# Side-Chain Changes in a Minibinder to a Chagasin-Domain Protein

The target is the proteinase inhibitor I42 chagasin domain-containing protein, shown here as a sequence that may be one domain of it.

Target sequence: MSFYNDPEIPIKVILGQTFTISLESIPSTGYTWEANYDSTVIELLKPQRFVPNTSAVGGSGLELFDFQTKQHGKTQIKMKMQREWEETPKEVKIFEVHIE

Starting minibinder sequence: PEELRRLMEENVENAGHSARKEPQNKEIYMMLGIETMLDLMEQYKDKYSREEMIEVLEESLKELKEVFEEIEEELKNQ

Co-folded model of the target and the binder:
């Protein structure tokens, strides 16, 4: 299982493997990341995990999204940082995924 | 155990890249790298001997240490 935080690097995995997208957030602000993806191609295994940066006073840390691959091919995962009650994301990151 | 070694090397490279992109979280990325090494060990426990797997793990931890020492030195020069 490999982890990725840079949308400029395509995620290259083999069908059956899992992988992780890691993104910084500060949950106390109400902003969290949400994943949009084609569920016929990949599946989010669990609700995201949060690993706090214990050196950070503001409660920042990493949101970890663990995905399972389901089909060969190319797909995208769109990550949106937003508050649950808002429709407009503050930030969007798009990851390319190549499943062989 | 060439497949395990390759995956461990990719893991170290990913950890280093992630830490360089987000230096404020470098310690978390180092710990995630170690967690991934343990997951790889579990995944391959029935394919390779314990000795082979431990040898690859030792090599990979040495590389991870070197990568993060480089990152710390880079940050001091900024």
């Amino acid at each position: 299982m490999s982890f990725y935080n840079d949308p400029e690097i395509p995620i290259k995995v083999i069908l059956g493997q899992t992988f992780t997208i890691s993104l910084e957030s500060i949950p106390s602000t109400g902003y969290t990341w949400e994943a949009n993806y084609d569920s016929t191609v990949i599946e989010l295994l669990k609700p995201q995990r949060f690993v706090p940066n214990t050196s950070a006073v503001g409660g920042s840390g990493l949101e970890l999204f663990d995905f399972q691959t389901k089909q060969h091919g190319k797909t995208q995962i769109k990550m949106k940082m937003q508050r649950e009650w808002e429709e407009t994301p503050k930030e969007v990151k798009i990851f390319e995924v190549h499943i062989e | 155990p060439e497949e395990l070694r390759r995956l461990m090397e990719e893991n170290v490279e990913n950890a280093g890249h992630s830490a360089r992109k987000e230096p404020q979280n470098k310690e978390i990325y180092m710990m995630l790298g170690i967690e991934t090494m343990l997951d790889l060990m579990e995944q391959y426990k029935d394919k390779y001997s314990r000795e082979e797997m431990i040898e690859v793990l030792e090599e990979s931890l040495k590389e991870l240490k070197e990568v993060f020492e480089e990152i710390e030195e880079e940050l001091k020069n900024q």

All structures and rankings here are computed estimates of interface quality, and no experiment stands behind them.

## Ser18Asp

Ser18, in the binder's first helix, was changed to aspartate. The variant ranked worse than the starting design, which therefore stayed in place. In the starting model, Ser18 lay against the target's Phe3, and its backbone hydrogen-bonded to the target's Asn5. Asp18 could not be placed reliably, so its contacts cannot be read. One plausible reason is that a larger, negatively charged side chain suits poorly a spot beside aromatic Phe3.

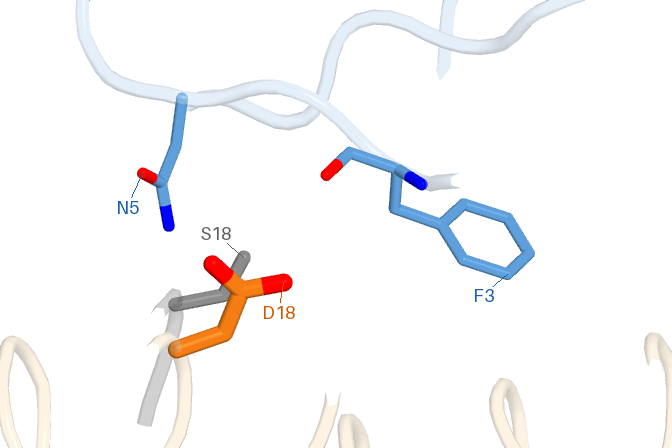
Close-up of Ser18Asp with target residues Phe3 and Asn5; the old side chain is gray, the new one orange and the target's residues blue. Here and below, any dashes link polar atoms that lie close in one sampled model; a bond that most other predictions lack is treated as absent in the text.

## Lys21Arg + Tyr29Trp

This variant joined a change in the first helix, Lys21Arg, to one in the second, Tyr29Trp. The pair ranked worse than the best design so far and was not kept. Lys21 had formed a salt bridge with the target's Asp6 and touched Asn5. Tyr29 had rested against the target's Phe3, Asn5, Ser22 and Leu62, with hydrogen bonds to Asn5 and Ser22. Neither new side chain had a dependable modelled position. Arginine keeps the positive charge, whereas tryptophan is bulkier and lacks tyrosine's hydroxyl, which may have mattered. Even so, the two changes were never separated, so neither can be blamed.

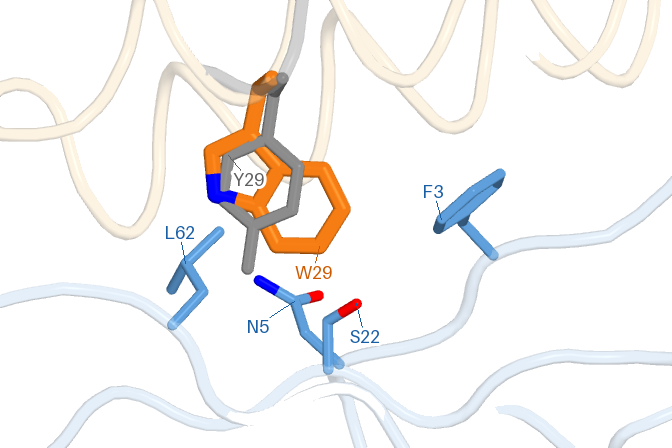
Close-up of Tyr29Trp with target residues Phe3, Asn5, Ser22 and Leu62.

## Leu32Met

Leu32, in the second helix, was replaced by methionine. The variant ranked better and became the new best design. Leu32 had touched the target's Phe3 and Leu64, and Met32 met the same two residues. Both side chains are nonpolar, which probably explains why the contacts carried over. The listed difference lay elsewhere: the binder's Asp39 gained a hydrogen bond to the backbone of the target's Met1. Whether that bond accounts for the gain is unclear.

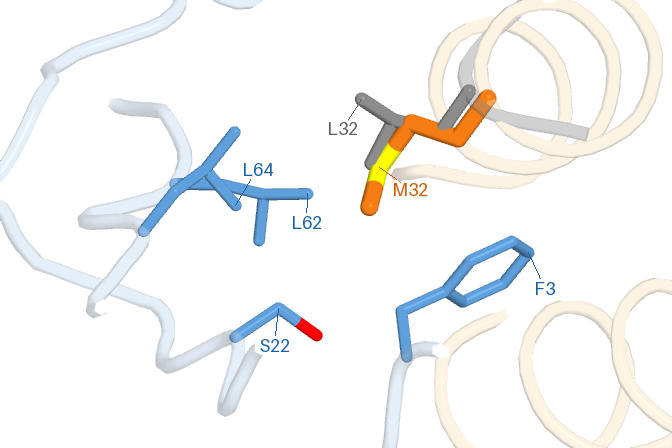
Close-up of Leu32Met with target residues Phe3, Ser22, Leu62 and Leu64.

## Ser18Asn

With Met32 in place, Ser18 was changed to asparagine. The modelled interaction became far weaker, and the change was dropped. Before it, the backbone of Ser18 hydrogen-bonded to the target's Asn5. Asn18 had no trustworthy position in the model, so the fate of that bond is unknown. Asparagine is uncharged, so charge alone cannot explain the poor results at this position; its greater size than serine may be part of the cause.

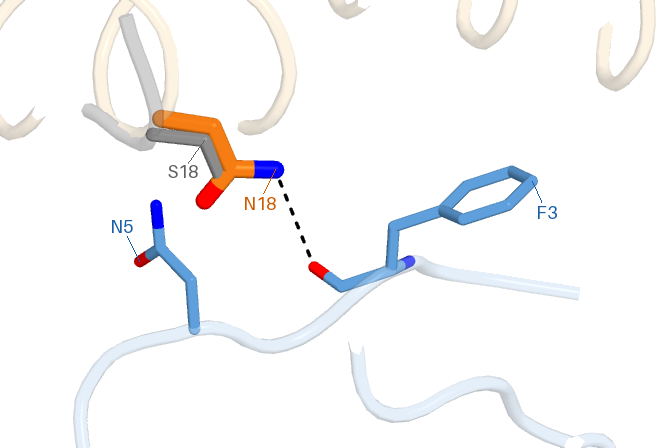
Close-up of Ser18Asn with target residues Phe3 and Asn5.

## Ser18Ile

Here the same serine became isoleucine, a larger and fully nonpolar residue. The variant ranked worse than the best design so far, which was retained. Ile18 did reach the target's Phe3 and Asn5, but the backbone hydrogen bond to Asn5 disappeared. Nearby, the binder's Asn14 came to touch Met1 and Glu22 gained a hydrogen bond to Asn5. Against that, His17 lost its hydrogen bond to Asp6, Lys21 its contact with Asn5, and Tyr29 its hydrogen bond to Asn5. The added bulk may have disturbed these neighbors.

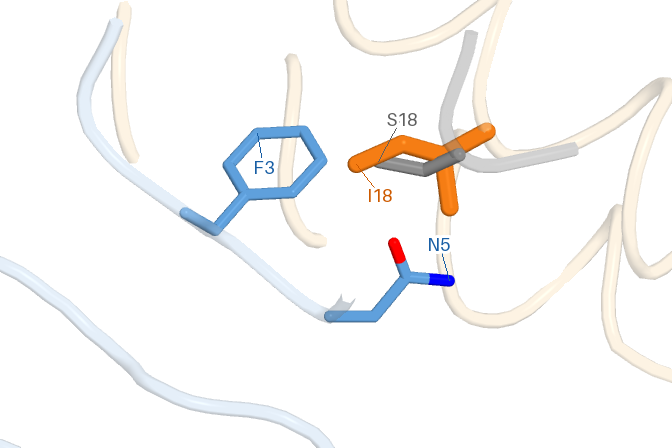
Close-up of Ser18Ile with target residues Phe3 and Asn5.

## Ser18Met

Methionine, long and nonpolar, was the next replacement for Ser18. It too ranked worse, leaving the best design unchanged. Met18 touched the target's Phe3, Tyr4 and Asn5, though the backbone hydrogen bond to Asn5 was gone. The binder's Asn14 gained contacts with Met1 and Phe3 and a hydrogen bond to the backbone of Ser2. Meanwhile His17 lost its hydrogen bond to Asp6, Lys21 its contact with Asp6, and Tyr29 its contact with Phe3. As with isoleucine, the larger side chain may have gained its own contacts at its neighbors' expense.

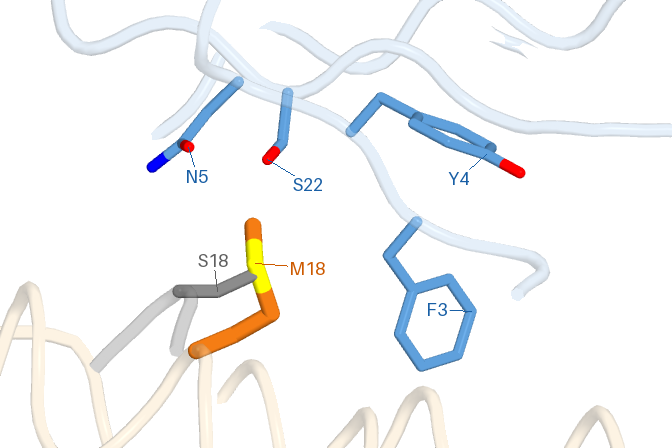
Close-up of Ser18Met with target residues Phe3, Tyr4, Asn5 and Ser22.

## Asn25Ala

Asn25, in the loop between the helices, was cut back to alanine. The variant ranked far better and was carried forward. Asn25 had hydrogen-bonded to the target's Glu24 and Asn53 and touched Leu62; Ala25 kept only the contact with Leu62. The backbone bond from the binder's Gln24 to Asn53 and the one from Asp39 to Met1 were also lost. In exchange, the binder's Glu22 contacted Asn5 and hydrogen-bonded both to it and to the backbone of the target's Glu24. A small, nonpolar side chain may suit the place beside Leu62 better than a polar one, enough to outweigh the lost bonds.

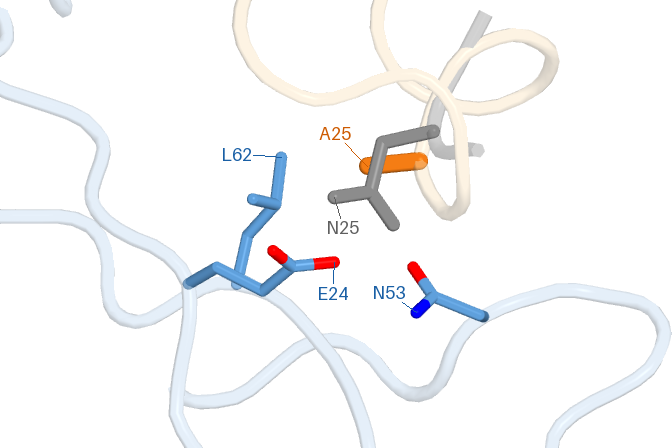
Close-up of Asn25Ala with target residues Glu24, Asn53 and Leu62.

## Ala15Leu

With Ala25 now in the design, Ala15 of the first helix was enlarged to leucine. The modelled interaction grew far weaker, and alanine was kept. Ala15 had sat against the target's Phe3, but Leu15 made only marginal contact with it. Leucine is nonpolar and might seem a natural partner for phenylalanine, so the likelier difficulty is its size.

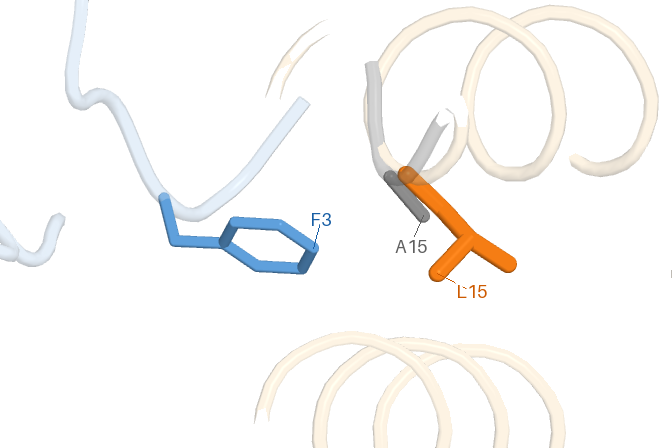
Close-up of Ala15Leu with target residue Phe3.

## Glu22Asn

Glu22, in the loop, was changed to asparagine. The variant ranked about level with the best design so far and did not replace it. Glu22 had touched the target's Asn5 and Glu24, with hydrogen bonds to Asn5 and to the backbone of Glu24. Asn22 kept only the contact with Glu24. Glu22 had also placed one negative charge near another, that of the target's Glu24. Removing this repulsion may have offset the lost hydrogen bonds.

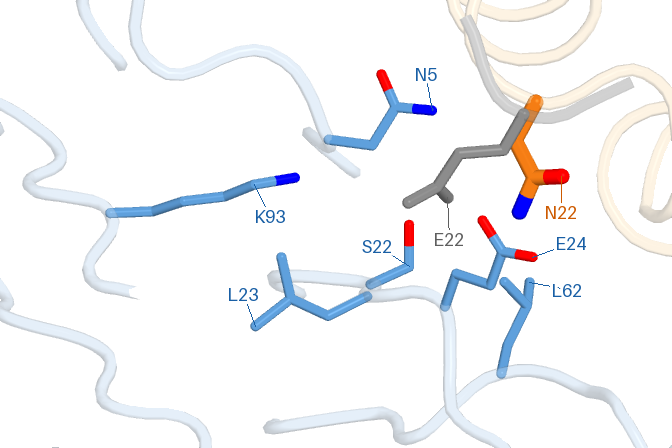
Close-up of Glu22Asn with target residues Asn5, Ser22, Leu23, Glu24, Leu62 and Lys93.

## Asn11His

Asn11, in the first helix, was replaced by histidine. The result ranked worse, and the change went no further. Asn11 had made only slight contact with the target's Phe3, while His11 touched Ser2. The contacts give no clear reason for the decline.

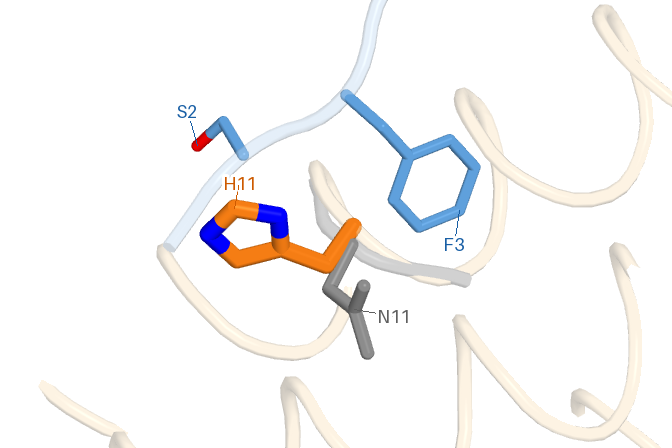
Close-up of Asn11His with target residues Ser2 and Phe3.

## Ala25Thr

The loop alanine introduced earlier was changed to threonine. This variant ranked worse, so Ala25 remained. Thr25 touched more of the target than alanine had, adding Glu24 and Gly61 to Leu62. Extra contacts evidently did not bring a better ranking. Threonine is both larger and more polar than alanine, and either property may be unwelcome here.

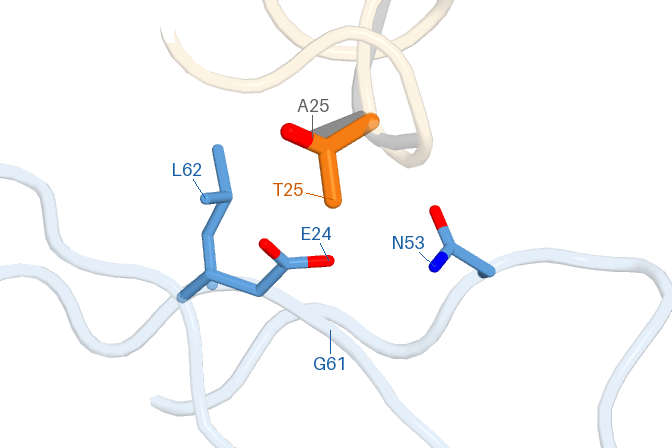
Close-up of Ala25Thr with target residues Glu24, Asn53, Gly61 and Leu62.

## Asn14Thr + Ala25Val

Two changes were combined: Asn14Thr in the first helix and Ala25Val in the loop. Together they gave a weaker modelled interaction than the best design so far, and both were left out. Asn14 had touched the target's Met1 and hydrogen-bonded to the backbone of Phe3; Thr14 only touched Phe3. Val25 met Glu24 and Gly61 but no longer Leu62, while the binder's Gln24 regained its backbone hydrogen bond to Asn53. The lost Asn14 bond and the bulkier loop residue could each have contributed, but this pair cannot show which mattered.

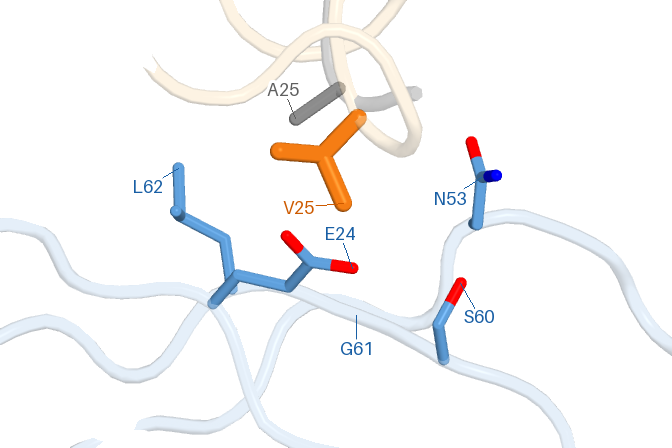
Close-up of Ala25Val with target residues Glu24, Asn53, Ser60, Gly61 and Leu62.

## Ser18Met with Ala25 in Place

Ser18Met was tried again, this time in the design carrying Ala25. It ranked far worse, and serine stayed. Met18 again touched the target's Phe3, Tyr4 and Asn5, and here the backbone hydrogen bond to Asn5 survived. Other contacts did not: the binder's Glu22 lost its hydrogen bond to the backbone of Glu24, Tyr29 its contact with Asn5, and Met32 its contact with Leu64. Keeping the backbone bond was thus not enough, which again fits a problem of size.

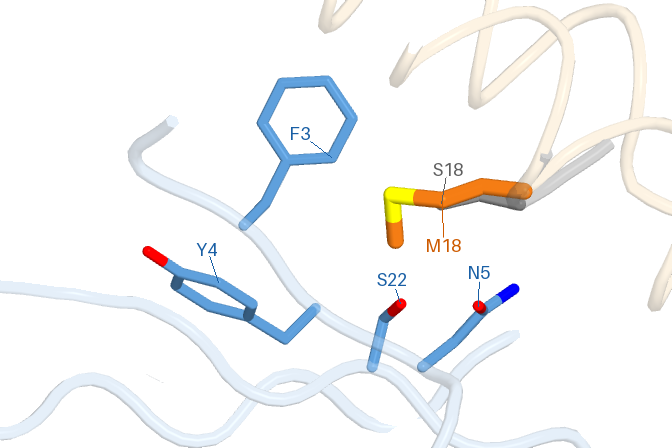
Close-up of Ser18Met in the Ala25 design, with target residues Phe3, Tyr4, Asn5 and Ser22.

## Asn14Asp

Asn14 was changed on its own to aspartate, similar in size but negatively charged. The variant ranked far worse than the best design so far, and asparagine was retained. Asn14's contact with the target's Met1 and its hydrogen bond to the backbone of Phe3 gave way to marginal contact with both residues. Since size hardly changed, the new charge is the likelier cause.

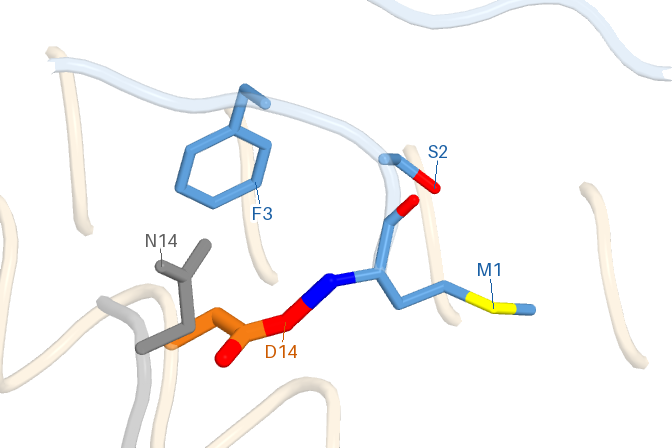
Close-up of Asn14Asp with target residues Met1, Ser2 and Phe3.

## Glu22Trp

Loop residue Glu22 was replaced by tryptophan, a very large aromatic. The modelled interaction became far weaker, and the change was rejected. Trp22 touched the target's Glu24, Gly61 and Leu62 and hydrogen-bonded to Glu24, but the contact and hydrogen bond with Asn5 were lost. Like asparagine, tryptophan removed the negative charge, so its bulk is the more likely problem.

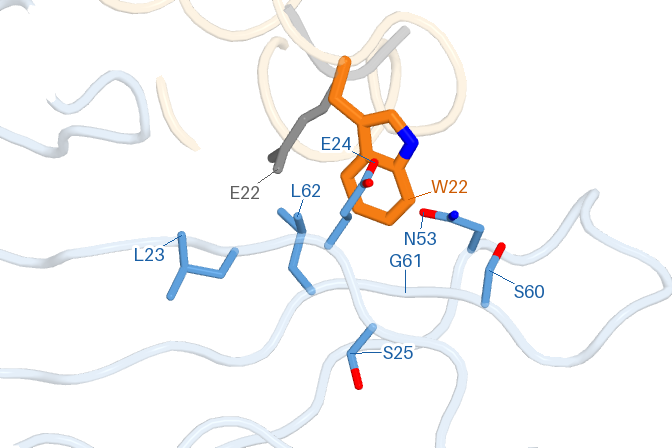
Close-up of Glu22Trp with target residues Leu23, Glu24, Ser25, Asn53, Ser60, Gly61 and Leu62.

## Glu22Ser + Thr36Val

This variant paired Glu22Ser in the loop with Thr36Val in the second helix. It ranked better, and both changes were carried forward. Ser22 touched and hydrogen-bonded to the target's Glu24, without glutamate's negative charge, but gave up the contacts with Asn5. Thr36 had hydrogen-bonded to the target's Ser2; Val36 instead lay against Met1 and Phe3, where a nonpolar side chain is a reasonable match. The two changes were not tested apart, so the gain belongs to the pair.

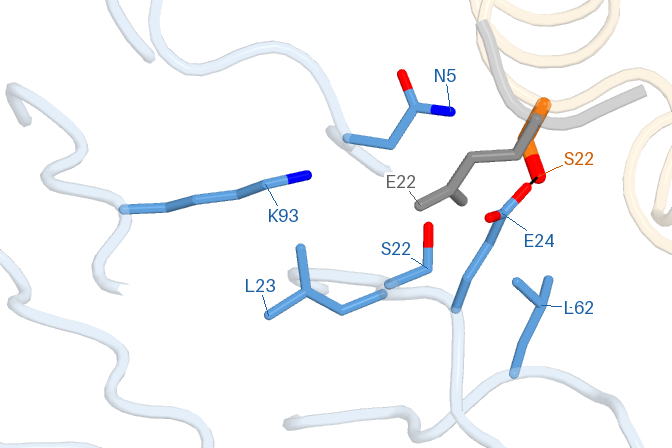
Close-up of Glu22Ser with target residues Asn5, Ser22, Leu23, Glu24, Leu62 and Lys93.

## Ala15Asn

Ala15 was changed once more, now to polar asparagine. The variant ranked far worse than the best design so far, and alanine held its place. Contact with the target's Phe3 again shrank to almost nothing. Leucine and asparagine differ in polarity but are both larger than alanine, so size is the simplest shared explanation.

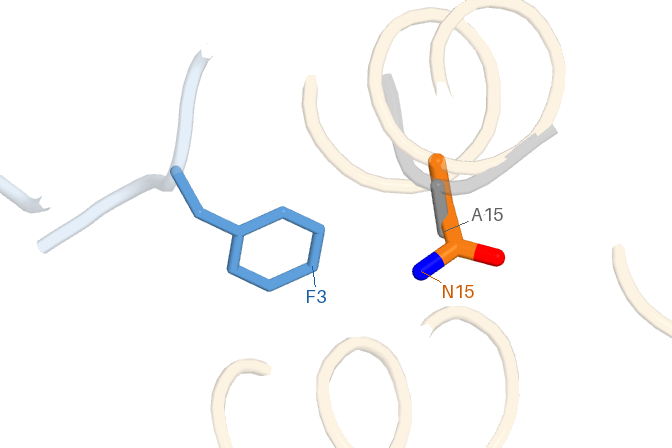
Close-up of Ala15Asn with target residue Phe3.

## Ile28Lys

Ile28, at the start of the second helix, was changed to lysine. The result ranked worse, and isoleucine was kept. Ile28 had touched the target's Val51, Asn53 and Leu62; Lys28 still met the first two but lost Leu62. The binder's Tyr29 gained a hydrogen bond to the backbone of Ser22, while Ala15 lost its contact with Phe3. A charged side chain is probably a poor match for a site lined by valine and leucine.

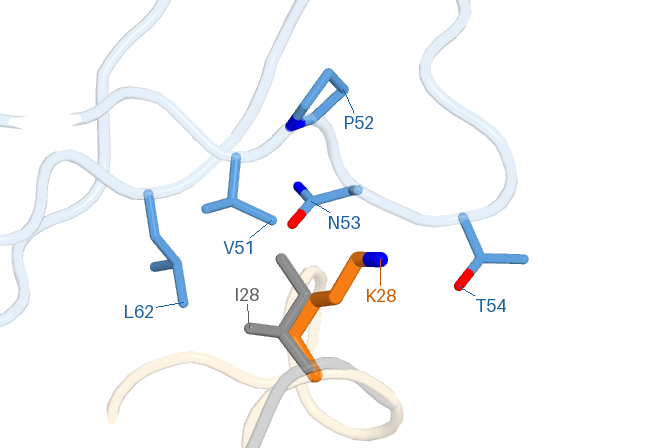
Close-up of Ile28Lys with target residues Val51, Pro52, Asn53, Thr54 and Leu62.

## The Best Design Overall

The best design overall was the one carrying Leu32Met, Asn25Ala, Glu22Ser and Thr36Val. It ranked far better than the starting design.

Final minibinder sequence: PEELRRLMEENVENAGHSARKSPQAKEIYMMMGIEVMLDLMEQYKDKYSREEMIEVLEESLKELKEVFEEIEEELKNQ

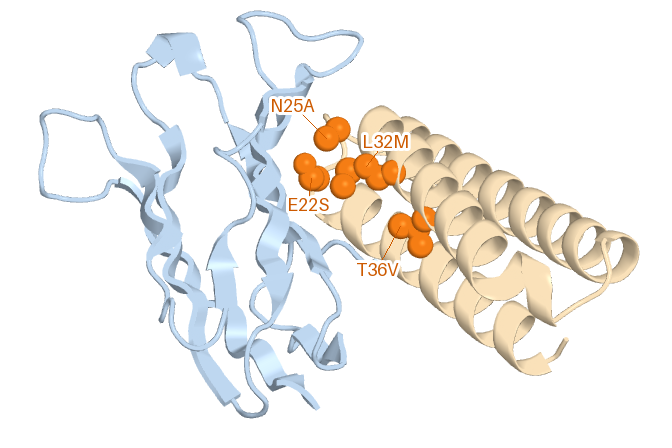
The whole final complex, with the target pale blue, the binder pale orange, and the side chains that differ from the start shown as orange spheres.

## What This Target Wants from a Binder

The predictions favor a first helix that stays slim where it meets the target's Phe3 and Asn5. Position 15 calls for alanine, since both larger replacements ranked far worse. Position 18 calls for serine: charged, polar and nonpolar substitutes all fared worse, even when they added contacts. Asparagine is favored at position 14, where its hydrogen bond to the backbone of Phe3 appears useful and a negative charge is best avoided.

In the loop, position 25 favors small, nonpolar alanine beside the target's Leu62. Asparagine and threonine ranked lower there; valine did too, though only alongside another change. Position 22 tolerates glutamate or asparagine about equally, and serine appeared in a better-ranked pair. Tryptophan is one to avoid.

The second helix needs nonpolar side chains toward the target's hydrophobic residues: isoleucine at 28, facing Val51 and Leu62, and methionine at 32, facing Phe3 and Leu64. Valine at 36, near Met1 and Phe3, looks promising, but its effect was never isolated.

His17 and Lys21 lie close to the target's negatively charged Asp6, and Tyr29 combines aromatic contact with hydrogen bonds to Asn5 and Ser22. Keeping all three is the cautious choice, although His17 was never changed and the other two were changed only together. Across the whole interface, more contacts did not reliably mean a better ranking; a side chain's size and polarity also had to suit its place.